# A nanobody against Homologous-pairing protein 2 homolog

Target sequence: NEEIASVILAYLNEKNRPYSAQDVFCNLQKQHGLGKTAVVKAMELLALEGKIKEKTYGKQKIYFADQVSPFTWNVALLCT

Starting nanobody, numbered sequentially along the chain like the target: QVQLVESGGGLVQPGGSLRLSCAASGFTSHINWMYWVRQAPGKGPEWLSHMDLDDGDTKYTDSVKGRFTISRDNAKNTLYLQMNSLKPDDTAVYYCVAFSFEHGIHEYWGQGTQVTVSS

All structures here were modelled, and the effects on binding are estimates that no experiment has tested.

## CDR2 beside the target's K55 and Y57

The first design carried D54T, at a CDR2 residue that only grazed the target's Y57. Predicted affinity rose, and the design became the incumbent. T54 also just brushed Y57, while the binder's E102 gained packing on that ring. These contacts did not clearly explain the gain.

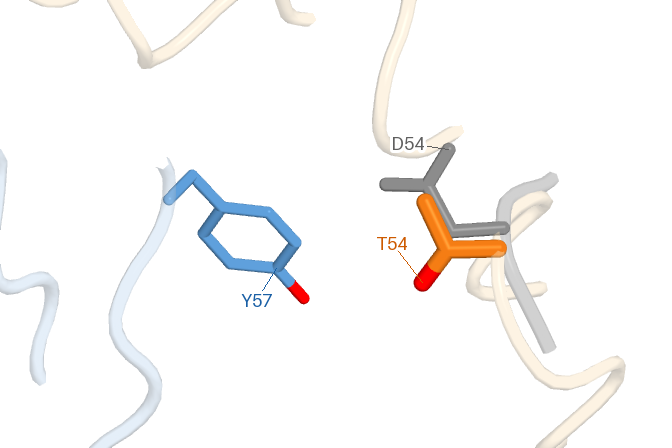
D54T beside the target's Y57, with the old side chain in gray, the new one in orange and target residues in blue. The close-ups each come from a single predicted structure, whose polar contacts are dashed; only those that persist from model to model count as bonds in the text.

D57E lengthened a CDR2 side chain that formed a salt bridge with the target's K55. Computed binding hardly moved, and the incumbent stayed. Glutamate kept the bridge, so either acid seemed able to reach the lysine.

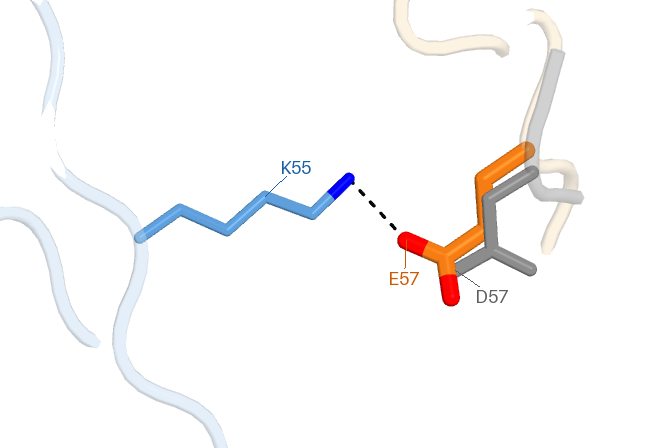
D57E with the target's K55.

M34L/D55F/D57E came next. The binder's M34, in CDR1, had no steady target contact, while its D55 and D57 both paired with the target's K55. Computed binding went up, and all three swaps were carried forward. L34 made no steady contact either, and E57 kept its salt bridge. F55 traded its bridge for packing on the target's Y57, which the binder's T54 now packed against too. With other acids serving the lysine, a ring may have been more useful here, though the swaps shared the credit.

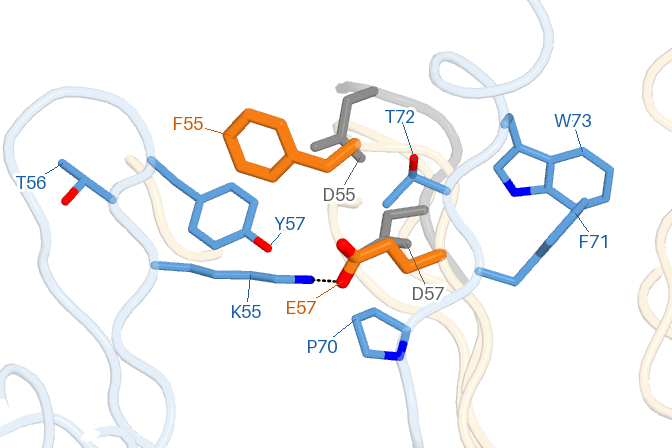
D55F and D57E near the target's K55, T56 and Y57.

F55M replaced that ring, which lay against the target's Y57, with a flexible chain. Predicted affinity fell, so F55 stayed. Methionine found no steady contact, and the binder's D52 and T54 stopped packing on Y57, although its Y35 gained the target's P18. Hydrophobicity alone was apparently not enough.

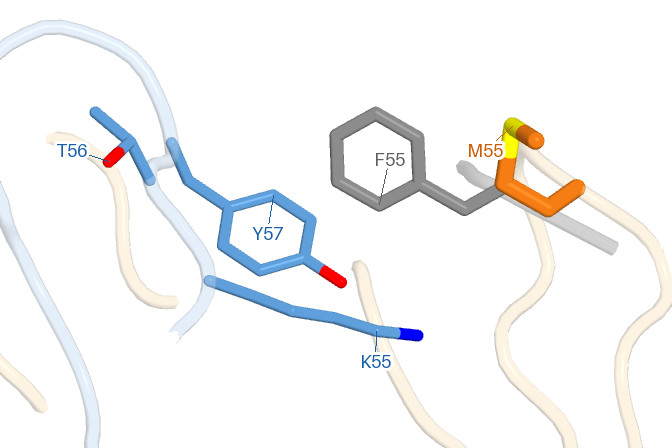
F55M beside the target's K55, T56 and Y57.

## CDR3 and CDR2 around the target's strands

In CDR3, F101 packed on the target's P18, Y57 and I62. The swap F101L was predicted to be severely damaging and was dropped. Leucine touched Y57, Q60 and I62, but the pose shifted. The binder's W33, Y35 and F55 gained contacts, while its E102 left the target's Y57 and its I105 left S20 and Q60. The broad ring probably helped seat the whole loop.

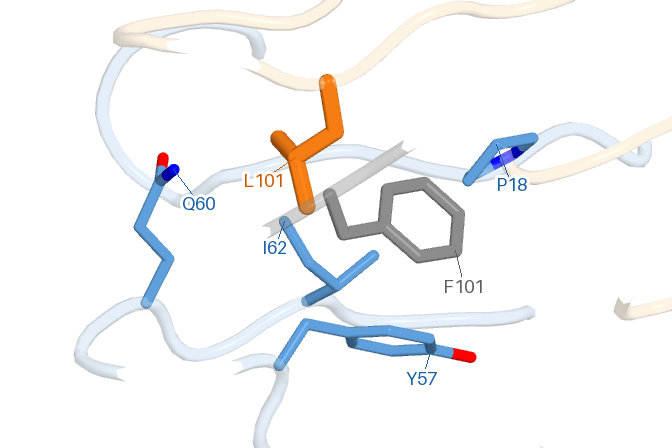
F101L among the target's P18, Y57, Q60 and I62.

G56A added a methyl group at a CDR2 position with no steady target contact. It was predicted to be tolerated without benefit, and the incumbent remained. Alanine did not engage the target either.

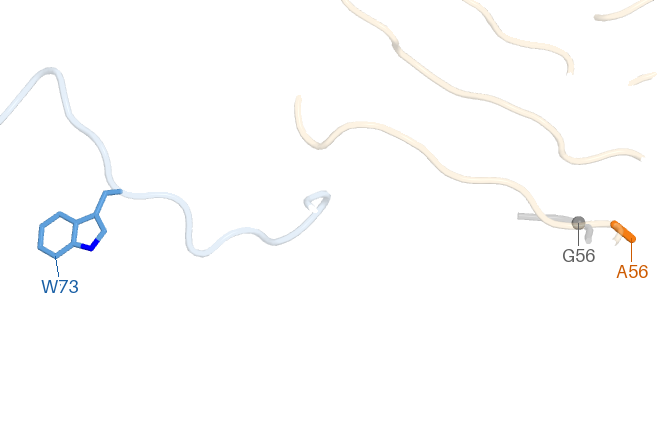
G56A near the target's W73.

G56S put a small polar group on the same non-contacting residue. Predicted affinity held level, and glycine stayed. Serine found no lasting partner, suggesting that small side chains here mattered little.

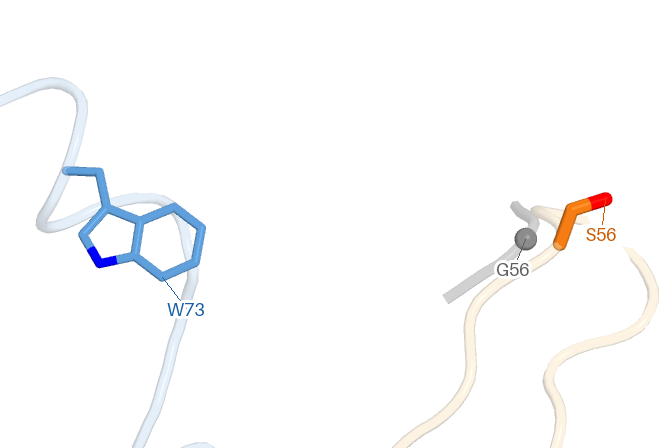
G56S near the target's W73.

D52G/G56L/E107D changed that glycine along with two acids. In CDR2, D52 formed a salt bridge with the target's K55, and both hydrogen-bonded to and packed on its Y57. In CDR3, E107 paired with the target's R17. Computed binding went down sharply, and the design was discarded. No reliable pose emerged. Removing the D52 side chain was a plausible cause, but the bulky leucine or shortened acid could also have contributed.

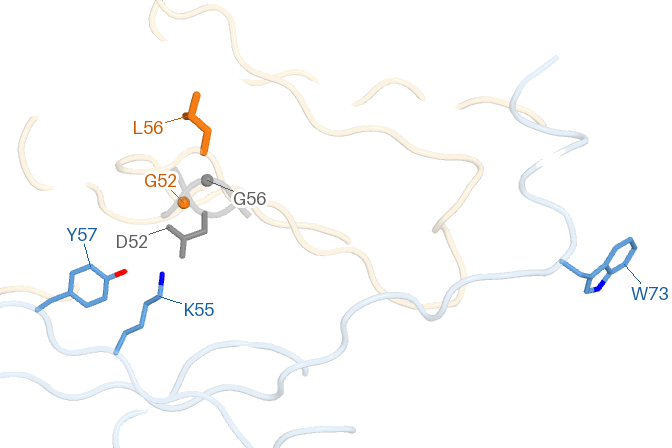
D52G and G56L with the target's K55, Y57 and W73.

F101E placed an acid where the binder's ring met the target's P18, Y57 and I62. Predicted affinity fell steeply, and the swap was rejected. The complex could not be modelled with confidence, perhaps because a charge is costly to bury against such a nonpolar patch.

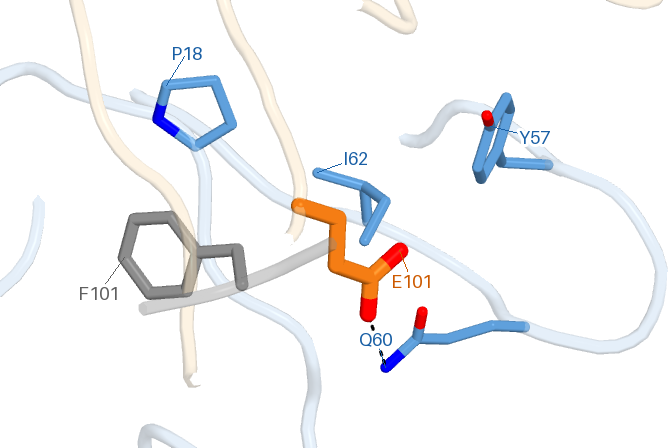
F101E with the target's P18, Y57, Q60 and I62.

F101P exchanged the same ring, and its packing on that patch, for proline. This too was predicted to be very damaging, leaving the incumbent in place. The binding pose was uncertain. Proline restricts the backbone, but the feature shared with leucine and glutamate was the loss of a large aromatic surface.

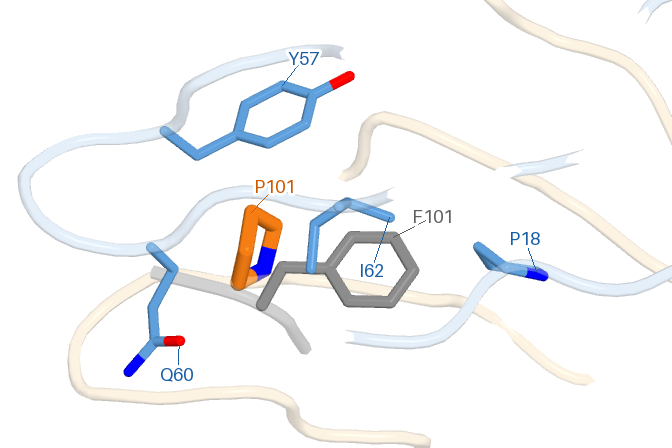
F101P with the target's P18, Y57, Q60 and I62.

## CDR1 and CDR3 near the target's P18

W33L shrank a CDR1 residue that packed on the target's P18, I62 and F64 and hydrogen-bonded to its Y57. The swap was predicted to be advantageous and joined the incumbent. Leucine retained only P18 and F64. The binder's Y35 gained P18, and its F55 extended onto the target's K55 and T56. Meanwhile, the binder's F101, E102 and I105 lost contact with P18, Y57 and S20, respectively. A smaller hydrophobic residue may have let its neighbours settle better, outweighing the lost hydrogen bond.

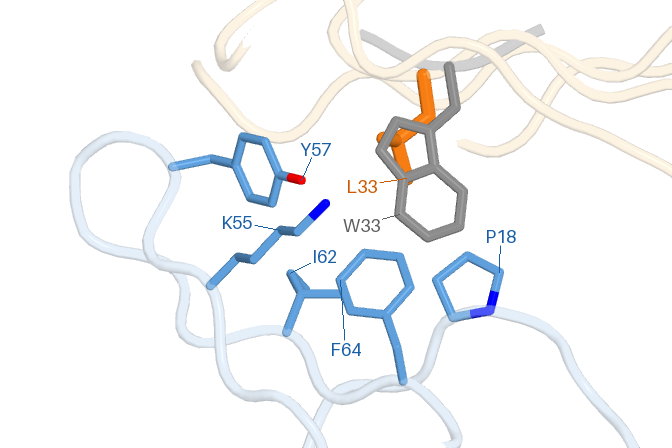
W33L among the target's P18, K55, Y57, I62 and F64.

S100E introduced a charge at a CDR3 position without steady target contact. Computed binding was essentially unchanged, so serine stayed. E100 found no partner, and new packing by the binder's E102 on the target's Y57 and G58 brought no evident benefit.

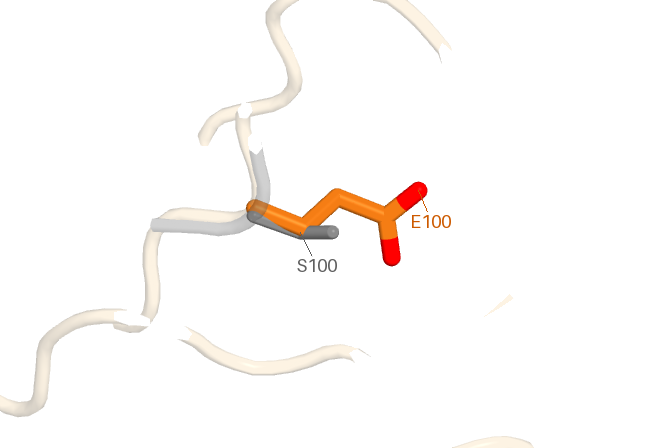
S100E, with no target residue close enough to be drawn.

## The binder's contacts with K55, Y57, R17 and Q67

D52F put a ring in place of the CDR2 acid that linked the target's K55 and Y57. Predicted affinity dropped heavily, and the swap was set aside. No dependable pose was found. Phenylalanine could supply neither the salt bridge nor the hydrogen bond, and may also have crowded the site.

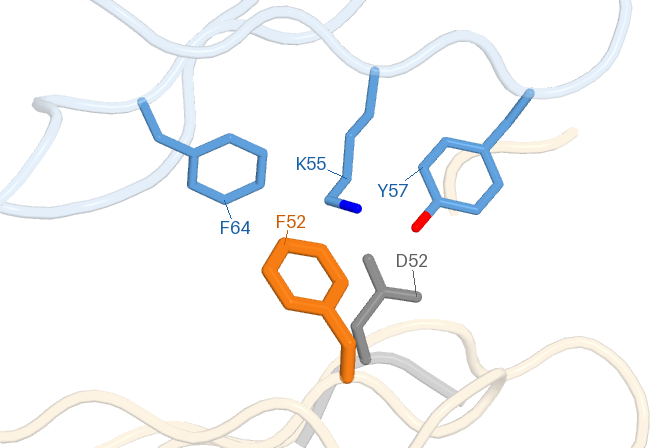
D52F with the target's K55, Y57 and F64.

D52N kept the shape of that same K55- and Y57-contacting acid but removed its charge. Computed binding went down, and D52 was retained. Asparagine preserved the hydrogen bond to the target's Y57 but lost the salt bridge and the packing. The binder's F55 also left the target's T56, while its E102 gained Y57. The charge therefore appeared to matter beyond hydrogen bonding alone.

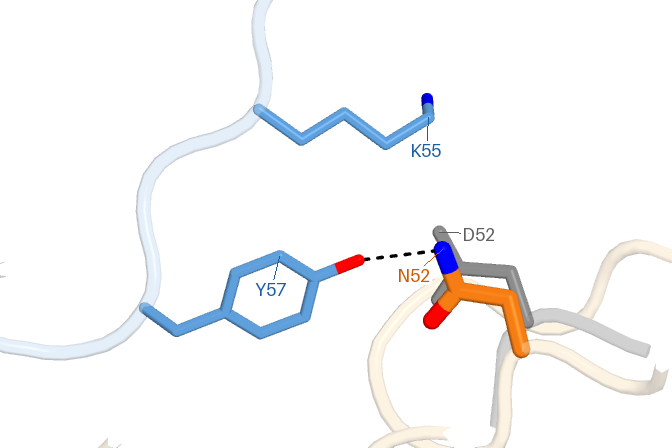
D52N with the target's K55 and Y57.

N32L/D52S/F99T touched every CDR. The binder's N32 had packed on the target's Y57, D52 had engaged K55 and Y57, and F99 had rested on R17 and P18. The combination was predicted to be highly damaging and was not kept. It yielded no trustworthy pose. Losing an acid and a ring together could account for that, though the individual effects could not be separated.

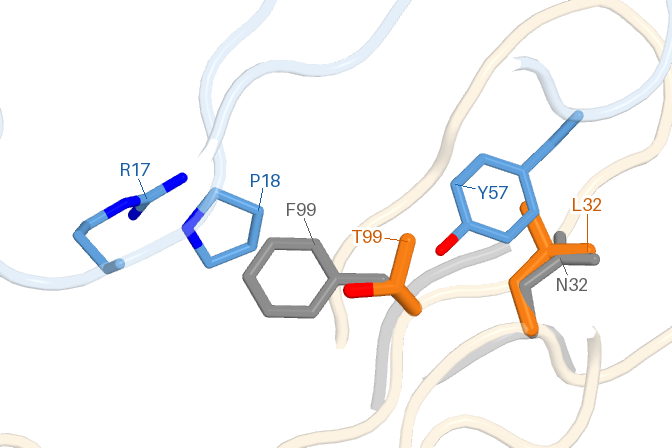
N32L and F99T, laid onto the earlier design's pose, with the target's R17, P18 and Y57.

In N32M/K59R/G104A, the binder's N32 had packed on the target's Y57, and G104 in CDR3 had grazed Q60. K59 in CDR2 had hydrogen-bonded to the backbone of the target's Q67 and packed on Q67 and S69. Predicted affinity fell a long way, and the incumbent stood. M32 and A104 made much the same contacts as before, but R59 merely brushed Q67. The binder's L33 gained Y57 and its F55 lost T56. Arginine's broader tip may have fitted poorly where lysine had reached the backbone, although that swap was never tested alone.

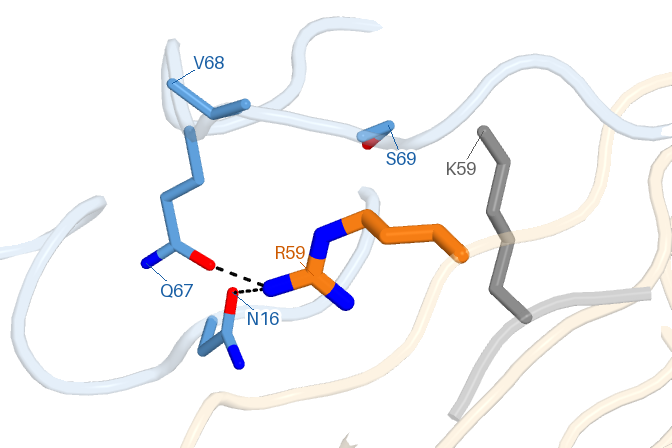
K59R near the target's N16, Q67, V68 and S69.

F99I altered only the CDR3 ring that packed on the target's R17 and P18. Computed binding went down substantially, so F99 stayed. Isoleucine kept P18 but lost R17, while the binder's F101 regained P18 and its I105 left Q60. A flat aromatic face probably suited the arginine better than a branched aliphatic chain did.

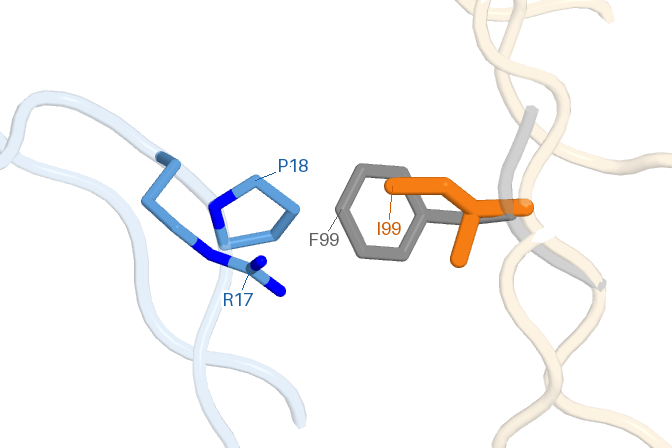
F99I with the target's R17 and P18.

## The CDR2 position over the target's K55, T56 and Y57

F55Y added a hydroxyl to the binder's ring, which now packed on the target's K55, T56 and Y57. The swap was predicted to be tolerated but did not displace the incumbent. Tyrosine kept that packing and added a hydrogen bond to the T56 backbone. The bond may only have repaid the cost of taking those polar groups out of water.

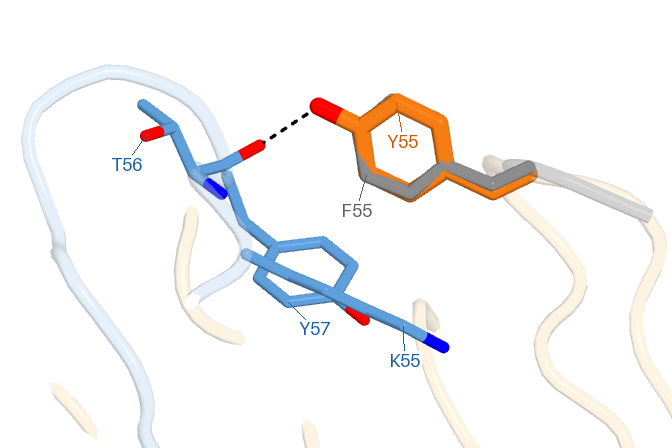
F55Y against the target's K55, T56 and Y57.

F55T put a short polar side chain in place of the ring covering those same target residues. Predicted affinity fell, and phenylalanine remained. Threonine made no steady contact, and the binder's T54 lost its packing on the target's Y57. Together with the methionine and tyrosine designs, this pointed to a preference for an aromatic ring.

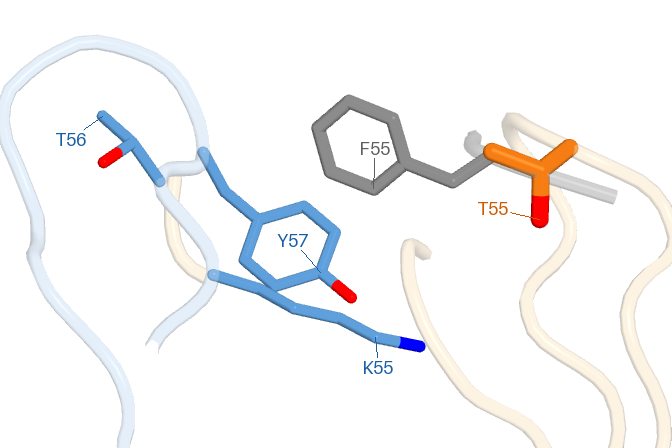
F55T beside the target's K55, T56 and Y57.

## The resulting interface

The best design carried W33L/M34L/D54T/D55F/D57E. Its predicted binding was far better than that of the starting nanobody, and its interface was modelled with confidence.

Final sequence: QVQLVESGGGLVQPGGSLRLSCAASGFTSHINLLYWVRQAPGKGPEWLSHMDLTFGETKYTDSVKGRFTISRDNAKNTLYLQMNSLKPDDTAVYYCVAFSFEHGIHEYWGQGTQVTVSS

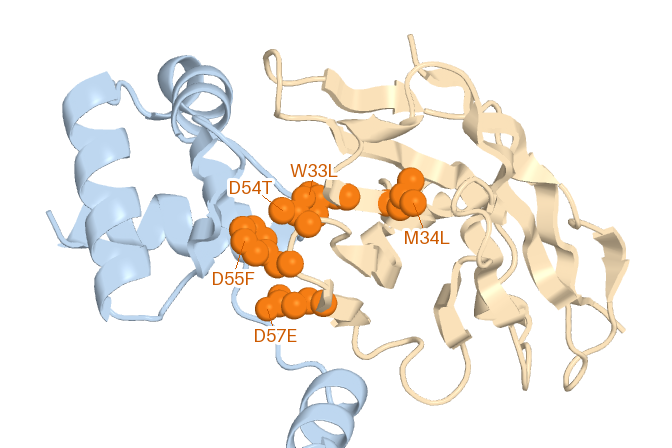
The whole final complex, with the target in pale blue, the binder in pale orange and side chains that differ from the start as orange spheres.

The predictions favored aromatic rings at three binder positions: F101 against the target's Y57, Q60 and I62, F99 against R17 and P18, and phenylalanine or tyrosine at 55 along K55, T56 and Y57. At binder position 33, facing the target's P18 and F64, they preferred leucine to tryptophan.

Among polar contacts, they favored aspartate at binder position 52, linking the target's K55 and Y57, with either acid at binder position 57 also reaching K55. The binder's K59, on the target's Q67 backbone, and E107, paired with R17, seemed worth keeping, though each was changed only alongside other swaps. Threonine was preferred to aspartate at binder position 54, while the single swaps at 56 and 100 offered nothing.

The changes to avoid, by these predictions, were replacing any of the three rings with a non-aromatic side chain and neutralizing or enlarging the binder's D52.